# Shaping a minibinder for a Nostocales transcriptional regulator

A leucine on a largely hydrophobic stretch of helix lies at the heart of this binding site, with phenylalanines nearby and lysines at the margins. The target is a helix-turn-helix transcriptional regulator from Nostocales, and a 74-residue minibinder meets it with two helices.

Target sequence: MDHQQILIKAIRESGLTAREISEATGVNESSLSRFMNGKQDLRAGDYFAVLNFLPEEAKNPAKSRLAMDSPVSLKVLIAQATDTEKAEVLFALGHLFLKEHKNTEAVDLLPAAS

Starting binder: SIEMIEKQLDFLAQVLDLAEEVADWNVREYKDNPNSKKKRKKYAEQYKRAMKIHAFVQRQYNKLEARKAALEAQ

The predicted pose of the binder on its target:
Amino acid sequence: MDHQQILIKAIRESGLTAREISEATGVNESSLSRFMNGKQDLRAGDYFAVLNFLPEEAKNPAKSRLAMDSPVSLKVLIAQATDTEKAEVLFALGHLFLKEHKNTEAVDLLPAAS
Amino acid sequence: SIEMIEKQLDFLAQVLDLAEEVADWNVREYKDNPNSKKKRKKYAEQYKRAMKIHAFVQRQYNKLEARKAALEAQ
């Protein structure tokens, strides 16, 4: 099952409409509707924004399929992504699988990158 | 199973690679914007966030690799 079908199945299982998802995520409703009908792909950032919005009962099976059934799908998803989209994907993955690290102590990581 | 652990390790390795790319990108953007306090703050925060995710994923990778080694020793 490729990454497109993983998310389409999760959206269908959620019972949410394209409008509801669009209003919550900011993803264009027409683009999302066409994605759900197999007519076009989503940008990488939009893909994970939608996935993160879904209720846990739809989200958890999709997370399992992405991690176990489609490791190639993650690589394919990000291969053509812009730097901004790669950051969006990483941060969505952090939220989805690994929790966001807002409370981690400051790190001396950006002193002009030398 | 060991095969399942290897698939999970491969996925985590891809996330680590992505985190490194995002961290590197933000370092470059920080350097490229010496005159924008707003942009430098943004890129510094995104760098910190990418590195926090990297550290967390690295810990999960190491735990899973140790589990694989334990299973192989049986």
């Amino acid at each position: 099952m490729d990454h497109q079908q993983i998310l389409i199945k999760a959206i269908r299982e959620s019972g949410l409409t394209a409008r509801e998802i669009s209003e919550a995520t900011g993803v264009n409703e027409s683009s999302l509707s066409r994605f759900m009908n197999g007519k076009q792909d989503l940008r990488a950032g939009d893909y994970f924004a939608v996935l993160n919005f879904l209720p846990e009962e739809a989200k958890n099976p999709a997370k399992s399929r992405l991690a176990m059934d489609s490791p190639v799908s993650l690589k394919v998803l990000i291969a053509q992504a812009t730097d901004t989209e790669k950051a969006e994907v990483l941060f969505a993955l952090g939220h989805l699988f690994l929790k966001e690290h807002k409370n981690t102590e400051a790190v001396d990581l950006l002193p002009a990158a030398s | 199973s060991i095969e399942m652990i290897e698939k999970q390790l491969d996925f985590l390795a891809q996330v680590l690679d992505l985190a490194e790319e995002v961290a590197d990108w933000n370092v470059r953007e920080y350097k490229d914007n010496p005159n924008s306090k707003k942009k430098r703050k943004k890129y510094a925060e995104q760098y910190k966030r990418a590195m926090k995710i990297h550290a967390f994923v690295q810990r999960q990778y190491n735990k899973l690799e140790a589990r694989k080694a334990a299973l192989e020793a049986q």

Every structure here is modelled, and every effect comes from a computed assessment of the interface, not from a measurement.

Each step changes the parent, the best design so far, and its changes are kept only if it scores above that parent. In what follows, residues numbered up to 64 are the binder's, and those from 66 onward are the target's.

## Step 1: glutamine 8 to arginine, lysine 52 to glutamate

Q: Gln8 in helix 1 rests on target Met68, and Lys52 in helix 2 on Thr104. What do the new charges do?

A: Computed binding stays about level, so the parent stands. In a shifted pose, Arg8 only grazes Ala67 and Glu52 has no lasting partner. Neither original contact seems essential, though gains elsewhere may offset their loss.

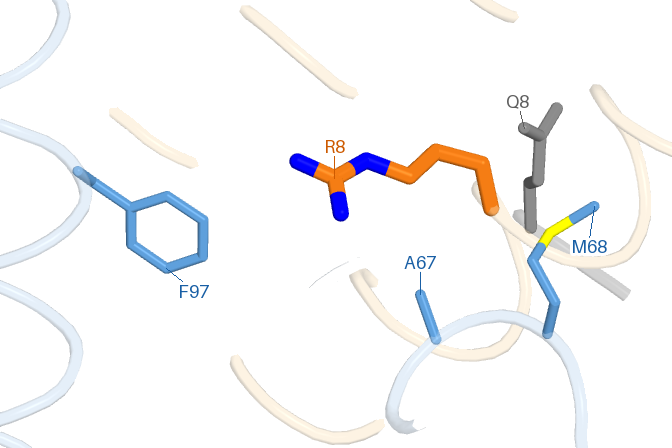
Glutamine 8 to arginine near target Ala67, Met68 and Phe97, with the old side chain gray, the new one orange and target residues blue. The close-ups each come from a single predicted structure, whose polar contacts are dashed; the discussion ignores those that don't recur across predictions.

## Step 2: glutamine 14 to phenylalanine, glutamine 46 to glutamate

Q: Gln14 in helix 1 hydrogen-bonds to the target backbone at Pro71 and Lys75, while Gln46 in helix 2 touches Phe91. How do a ring and an acid compare?

A: Computed binding goes up, and this becomes the parent. Phe14 lies against Leu74, Lys75 and Ile78, and Glu46 stays on Phe91. Covering that nonpolar patch may be worth more than the hydrogen bonds, but either change could contribute.

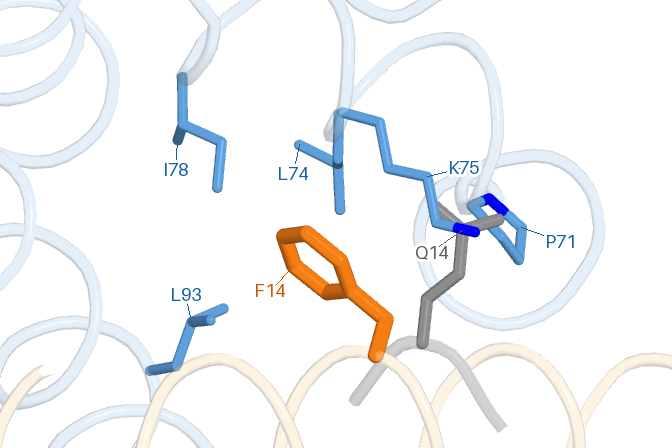
Glutamine 14 to phenylalanine beside target Pro71, Leu74, Lys75 and Ile78.

## Step 3: lysine 7 to tyrosine, phenylalanine 11 to alanine

Q: In helix 1, Lys7 touches target Met68, and Phe11 nestles among Ala67, Leu74, Phe97 and Leu109. What if one position gains a ring and the other loses one?

A: The design scores far below the parent and cannot be placed reliably on the target. Alanine probably leaves a hydrophobic hollow unfilled, although Tyr7 may also cost something.

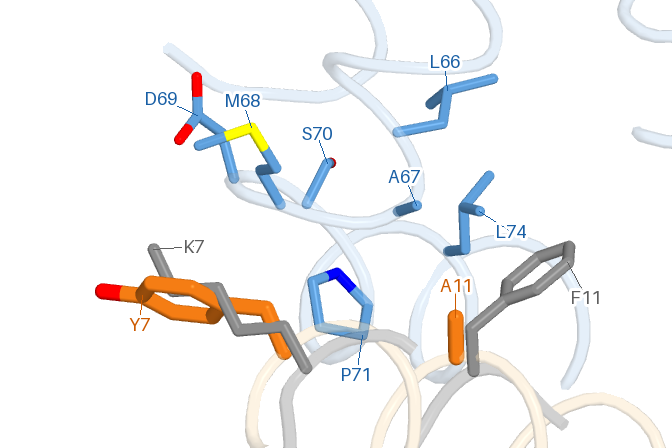
Phenylalanine 11 to alanine and lysine 7 to tyrosine, near target Ala67, Met68 and Leu74.

## Step 4: alanine 19 to isoleucine, arginine 49 to aspartate

Q: Ala19 in helix 1 faces target Leu90, and Arg49 in helix 2 lies along Phe91. What follows from added bulk and a reversed charge?

A: Computed binding goes down sharply, leaving no trustworthy pose. Isoleucine may crowd Leu90, or aspartate may hold its charge too near the Phe91 ring.

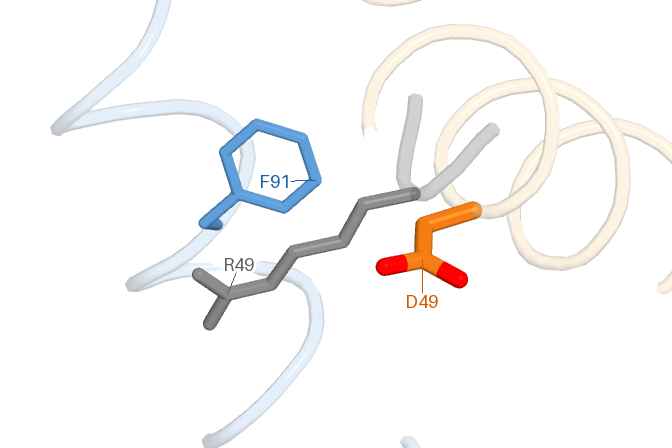
Arginine 49 to aspartate beside target Phe91.

## Step 5: leucine 18 to asparagine, glutamate 46 to arginine

Q: Leu18 in helix 1 meets target Lys86, Val89 and Leu90, while Glu46 touches Phe91. How do an amide and a positive charge fare here?

A: They score far below the parent, and the binder's placement is uncertain. A polar amide likely suits the hydrophobic surroundings of Leu18 poorly, though the effect of Arg46 cannot be separated.

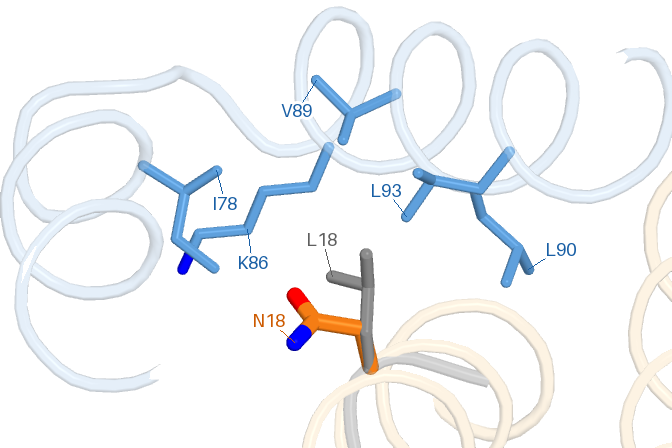
Leucine 18 to asparagine, laid onto the parent's pose, near target Lys86, Val89 and Leu90.

## Step 6: valine 22 to arginine, glutamine 60 to tyrosine

Q: Val22 in helix 1 sits against target Lys86, Ala87 and Leu90, and Gln60 in helix 2 just brushes Glu105. What happens when both grow?

A: Computed binding goes down steeply, and no dependable pose emerges. Arginine plausibly overfills the valine's space and brings positive charge toward Lys86. The role of Tyr60 is unknown.

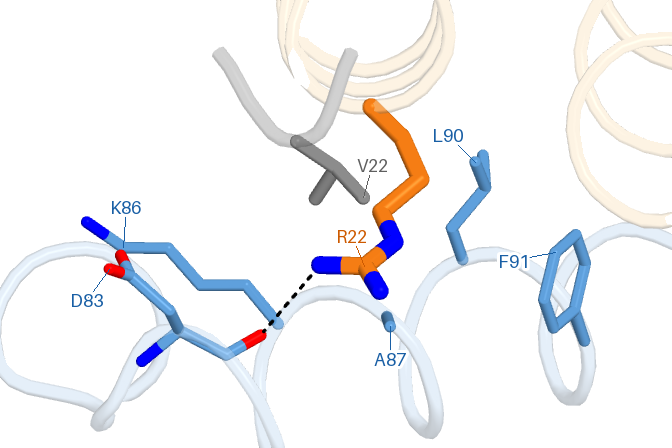
Valine 22 to arginine among target Lys86, Ala87 and Leu90.

## Step 7: valine 22 to tyrosine, arginine 49 to tyrosine

Q: Val22 contacts target Lys86, Ala87 and Leu90, and Arg49 contacts Phe91. What does an aromatic ring at each do?

A: This design lands far below the parent, with its position on the target unresolved. Together with step 6, that suggests little room at position 22, though both steps carry a second change.

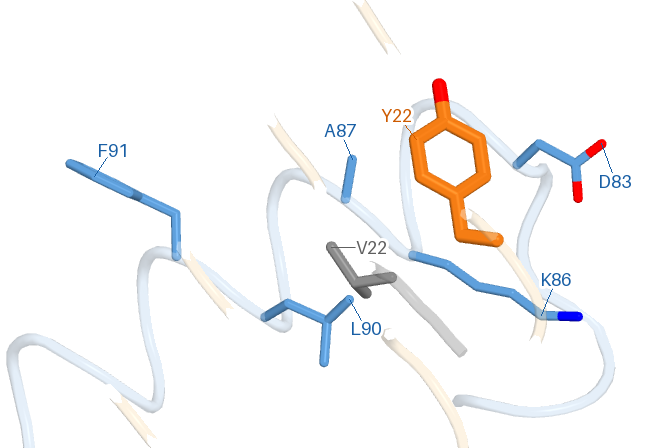
Valine 22 to tyrosine near target Lys86, Ala87, Leu90 and Phe91.

## Step 8: arginine 49 to asparagine, phenylalanine 56 to glutamate

Q: Along helix 2, Arg49 leans on target Phe91, and Phe56 on Leu98 and His101. How do smaller, polar replacements compare?

A: Computed binding goes up greatly, making this the parent. Asn49 keeps Phe91 and Glu56 keeps Leu98. Over in helix 1, Asp10 gains a hydrogen bond to target Ser70 and a salt bridge with Lys75, and Phe11 reaches Ser70. Meanwhile, Phe14 leaves Leu74 and Leu18 leaves Val89. The new polar links may underlie the gain, but the contacts do not explain how either change brings them about.

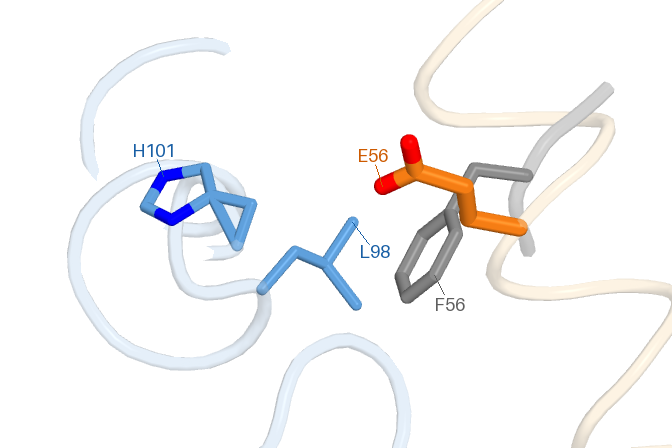
Phenylalanine 56 to glutamate beside target Leu98 and His101.

## Step 9: aspartate 10 to phenylalanine, glutamate 46 to glycine

Q: Asp10 now links to target Ser70 and Lys75, and Glu46 rests on Phe91. What if the first becomes a ring and the second loses its side chain?

A: The result scores far below the parent. The binder shifts, Phe10 settles on Pro71 and Val72, and Gly46 hardly reaches Phe91. The ring probably cannot repay the lost polar links, and glycine may also loosen helix 2.

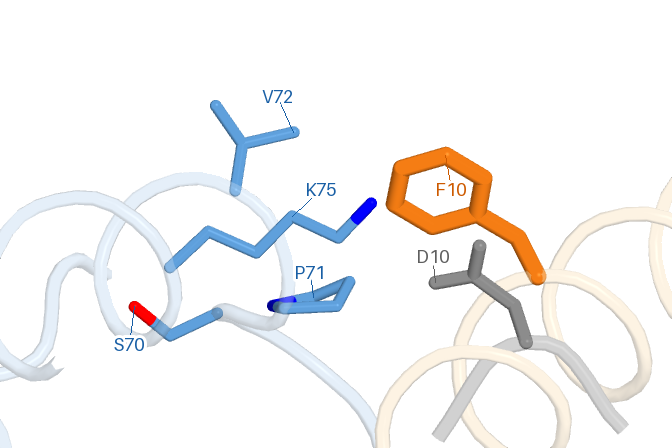
Aspartate 10 to phenylalanine near target Ser70, Pro71, Val72 and Lys75.

## Step 10: glutamine 8 to histidine, aspartate 10 to asparagine

Q: Gln8 touches target Leu110, while Asp10 holds Ser70 and Lys75. What do an imidazole and a neutral amide offer?

A: Computed binding goes down by a wide margin. His8 spreads across Met68, Leu109, Leu110 and Pro111 and hydrogen-bonds to the Leu109 backbone, but Asn10 finds no stable partner. Since asparagine resembles aspartate in shape, the charge likely matters. Extra contacts nearby do not guarantee a better prediction.

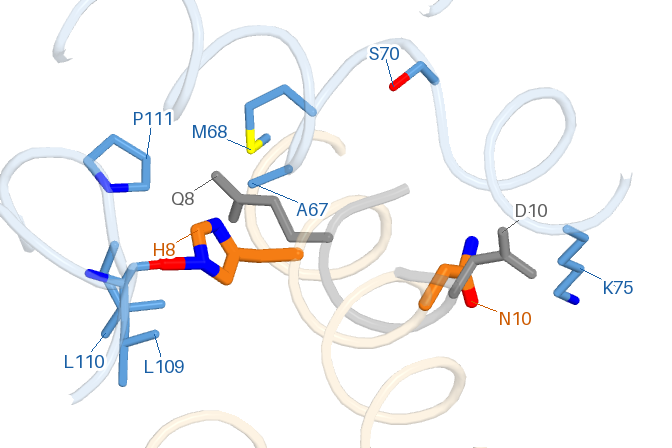
Glutamine 8 to histidine and aspartate 10 to asparagine, near target Met68, Ser70, Lys75 and Leu109.

## Step 11: phenylalanine 14 to glutamine, glutamate 21 to glutamine

Q: Phe14 covers target Lys75 and Ile78. Glu21, further along helix 1, forms a salt bridge with Lys86 but lies near the like-charged Asp83. How does glutamine serve at both?

A: It leaves the design far below the parent. Gln14 regains its backbone hydrogen bonds, Gln21 hydrogen-bonds to Lys86, and Asp10 loses its links. The new bonds apparently cannot replace the salt bridges and aromatic packing.

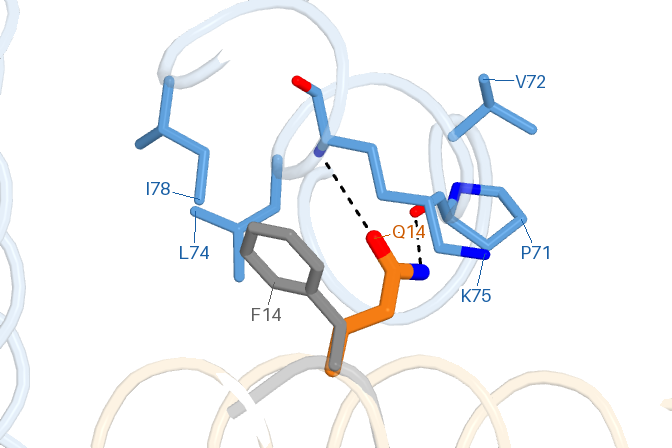
Phenylalanine 14 to glutamine beside target Pro71, Leu74, Lys75 and Ile78.

## Step 12: glutamine 8 to leucine, phenylalanine 11 to tyrosine

Q: Gln8 meets target Leu110. Phe11 sits among Leu66, Ala67, Ser70 and Phe97, with a backbone hydrogen bond to Ser70. What come of a greasier side chain and an added hydroxyl?

A: Computed binding goes down heavily. The pose moves, with Leu8 on Met68, Ala106, Leu109 and Leu110, and Tyr11 on Ala67, Leu74 and Phe97. Asp10 lets go of its partners. The hydroxyl may fit poorly and displace helix 1, although Leu8 could also move it.

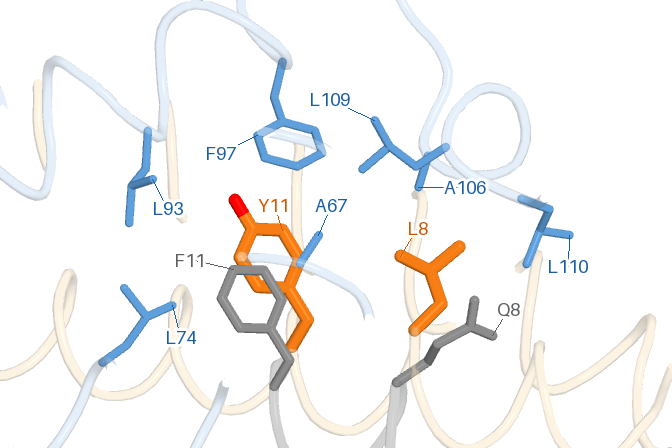
Phenylalanine 11 to tyrosine and glutamine 8 to leucine, near target Ala67, Leu74, Phe97 and Leu110.

## Step 13: phenylalanine 11 to tyrosine, glutamate 21 to glycine

Q: Phe11 contacts target Leu66, Ala67, Ser70 and Phe97, and Glu21 pairs with Lys86. How does the tyrosine fare alongside a glycine?

A: This pairing also scores far below the parent. The binder shifts, Tyr11 touches Ala67 and Leu74, Gly21 holds nothing steadily, and the Asp10 links vanish. The repeated pattern casts suspicion on tyrosine, but losing the Lys86 salt bridge may add to the cost.

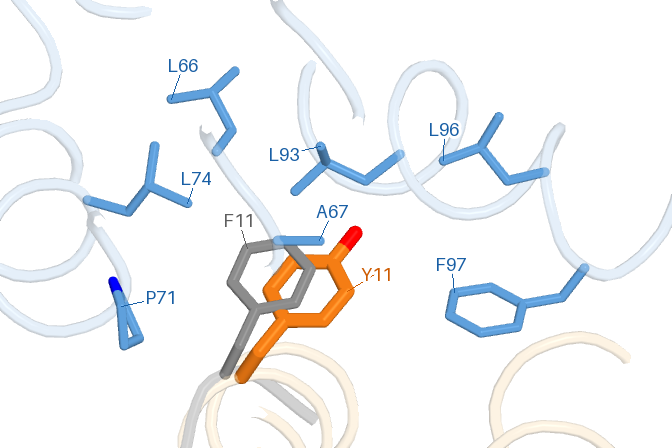
Phenylalanine 11 to tyrosine among target Leu66, Ala67, Leu74 and Phe97.

## Step 14: glutamate 56 to histidine, glutamine 60 to methionine

Q: In helix 2, Glu56 touches target Leu98 and Gln60 touches Leu109. What do less polar residues do here?

A: Computed binding goes down. His56 stays on Leu98, whereas Met60 leaves Leu109 and merely skims Leu98. Phe11 also loses Leu66. The lost packing or the removed negative charge could be responsible.

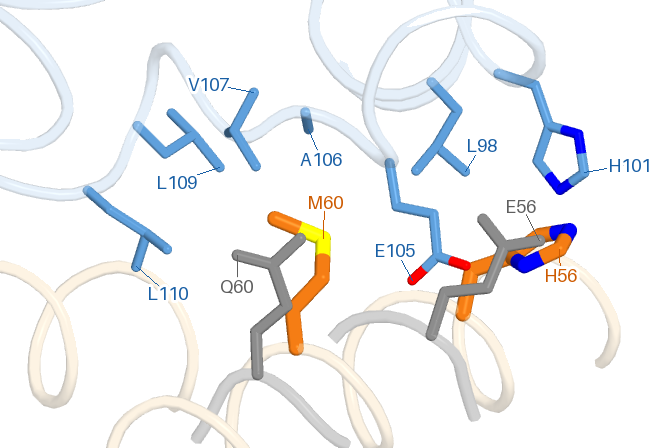
Glutamine 60 to methionine and glutamate 56 to histidine, near target Leu98, His101 and Leu109.

## Step 15: phenylalanine 14 to aspartate, glutamate 56 to tyrosine

Q: Phe14 lies on target Lys75 and Ile78, and Glu56 on Leu98. What if the aromatic and acidic characters trade places?

A: The design scores far below the parent. Asp14 forms a salt bridge with Lys75 but misses Ile78, Asp10 loses Lys75 and Ser70, and Tyr56 turns to His101. The new acid may simply compete with Asp10 while giving up hydrophobic contact, and Tyr56 may contribute too.

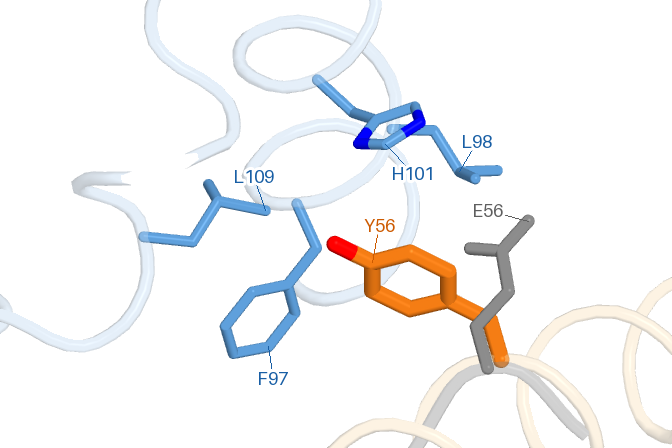
Glutamate 56 to tyrosine near target Phe97, Leu98 and His101.

## Step 16: leucine 18 to threonine, glutamine 60 to serine

Q: Leu18 spans target Ile78, Lys86 and Leu90, while Gln60 meets Leu109. How do short, hydroxyl-bearing side chains compare?

A: Computed binding goes down a long way. Thr18 makes only glancing contact with Ile78, as does Ser60 with Leu98, and binder Phe11 and Ile53 lose some packing. Both replacements seem too short to cover the original surfaces.

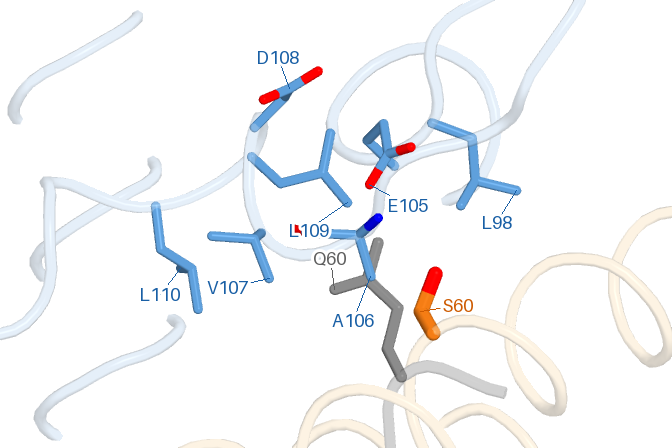
Glutamine 60 to serine near target Leu98, Glu105 and Leu109.

## Step 17: lysine 7 to glutamate, phenylalanine 11 to methionine

Q: Lys7 rests on target Met68, and Phe11 on Leu66, Ala67, Ser70 and Phe97. What do a reversed charge and a flexible hydrophobic chain bring?

A: Together they score far below the parent. In the altered pose, Glu7 has no consistent contact, Met11 scarcely reaches Leu74, and Asp10 is unpaired. Hydrophobicity alone may be insufficient at position 11, though Glu7 could share the cost.

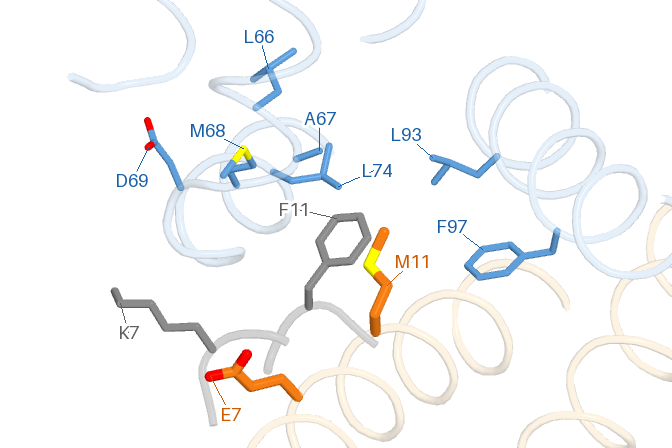
Phenylalanine 11 to methionine and lysine 7 to glutamate, near target Ala67, Met68, Leu74 and Phe97.

## What this target wants from a binder

The best design is the one from step 8, which scores far above the start. It carries glutamine 14 to phenylalanine, glutamine 46 to glutamate, arginine 49 to asparagine and phenylalanine 56 to glutamate.

Final binder: SIEMIEKQLDFLAFVLDLAEEVADWNVREYKDNPNSKKKRKKYAEEYKNAMKIHAEVQRQYNKLEARKAALEAQ

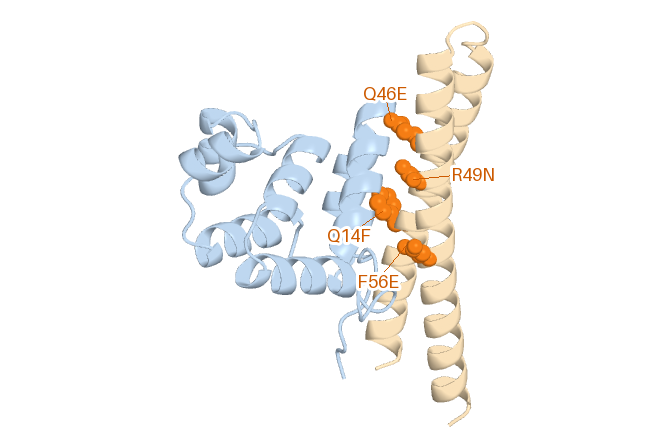
The whole final complex, with the target pale blue, the binder pale orange and side chains that differ from the start as orange spheres.

Because the changes come in pairs, preferences at single positions are inferences. The predictions favor a hydrophobic stripe along helix 1: Phe11 against target Ala67 and Phe97, Phe14 over Lys75 and Ile78, and Leu18 with the compact Ala19 and Val22 around Leu90. Acids flank the stripe, with Asp10 engaging target Ser70 and Lys75, and Glu21 pairing with Lys86.

On helix 2, the unchanged Ile53 sits against target Leu90, Phe91, Gly94 and Leu98. Around it, the predictions favor polar side chains that still reach the target: Glu46 and Asn49 on Phe91, Glu56 on Leu98, and Gln60 on Leu109.

They disfavor replacing either phenylalanine in the stripe, placing a small polar residue at position 18, adding bulk at 19 or 22, and removing the negative charge at 10 or 21.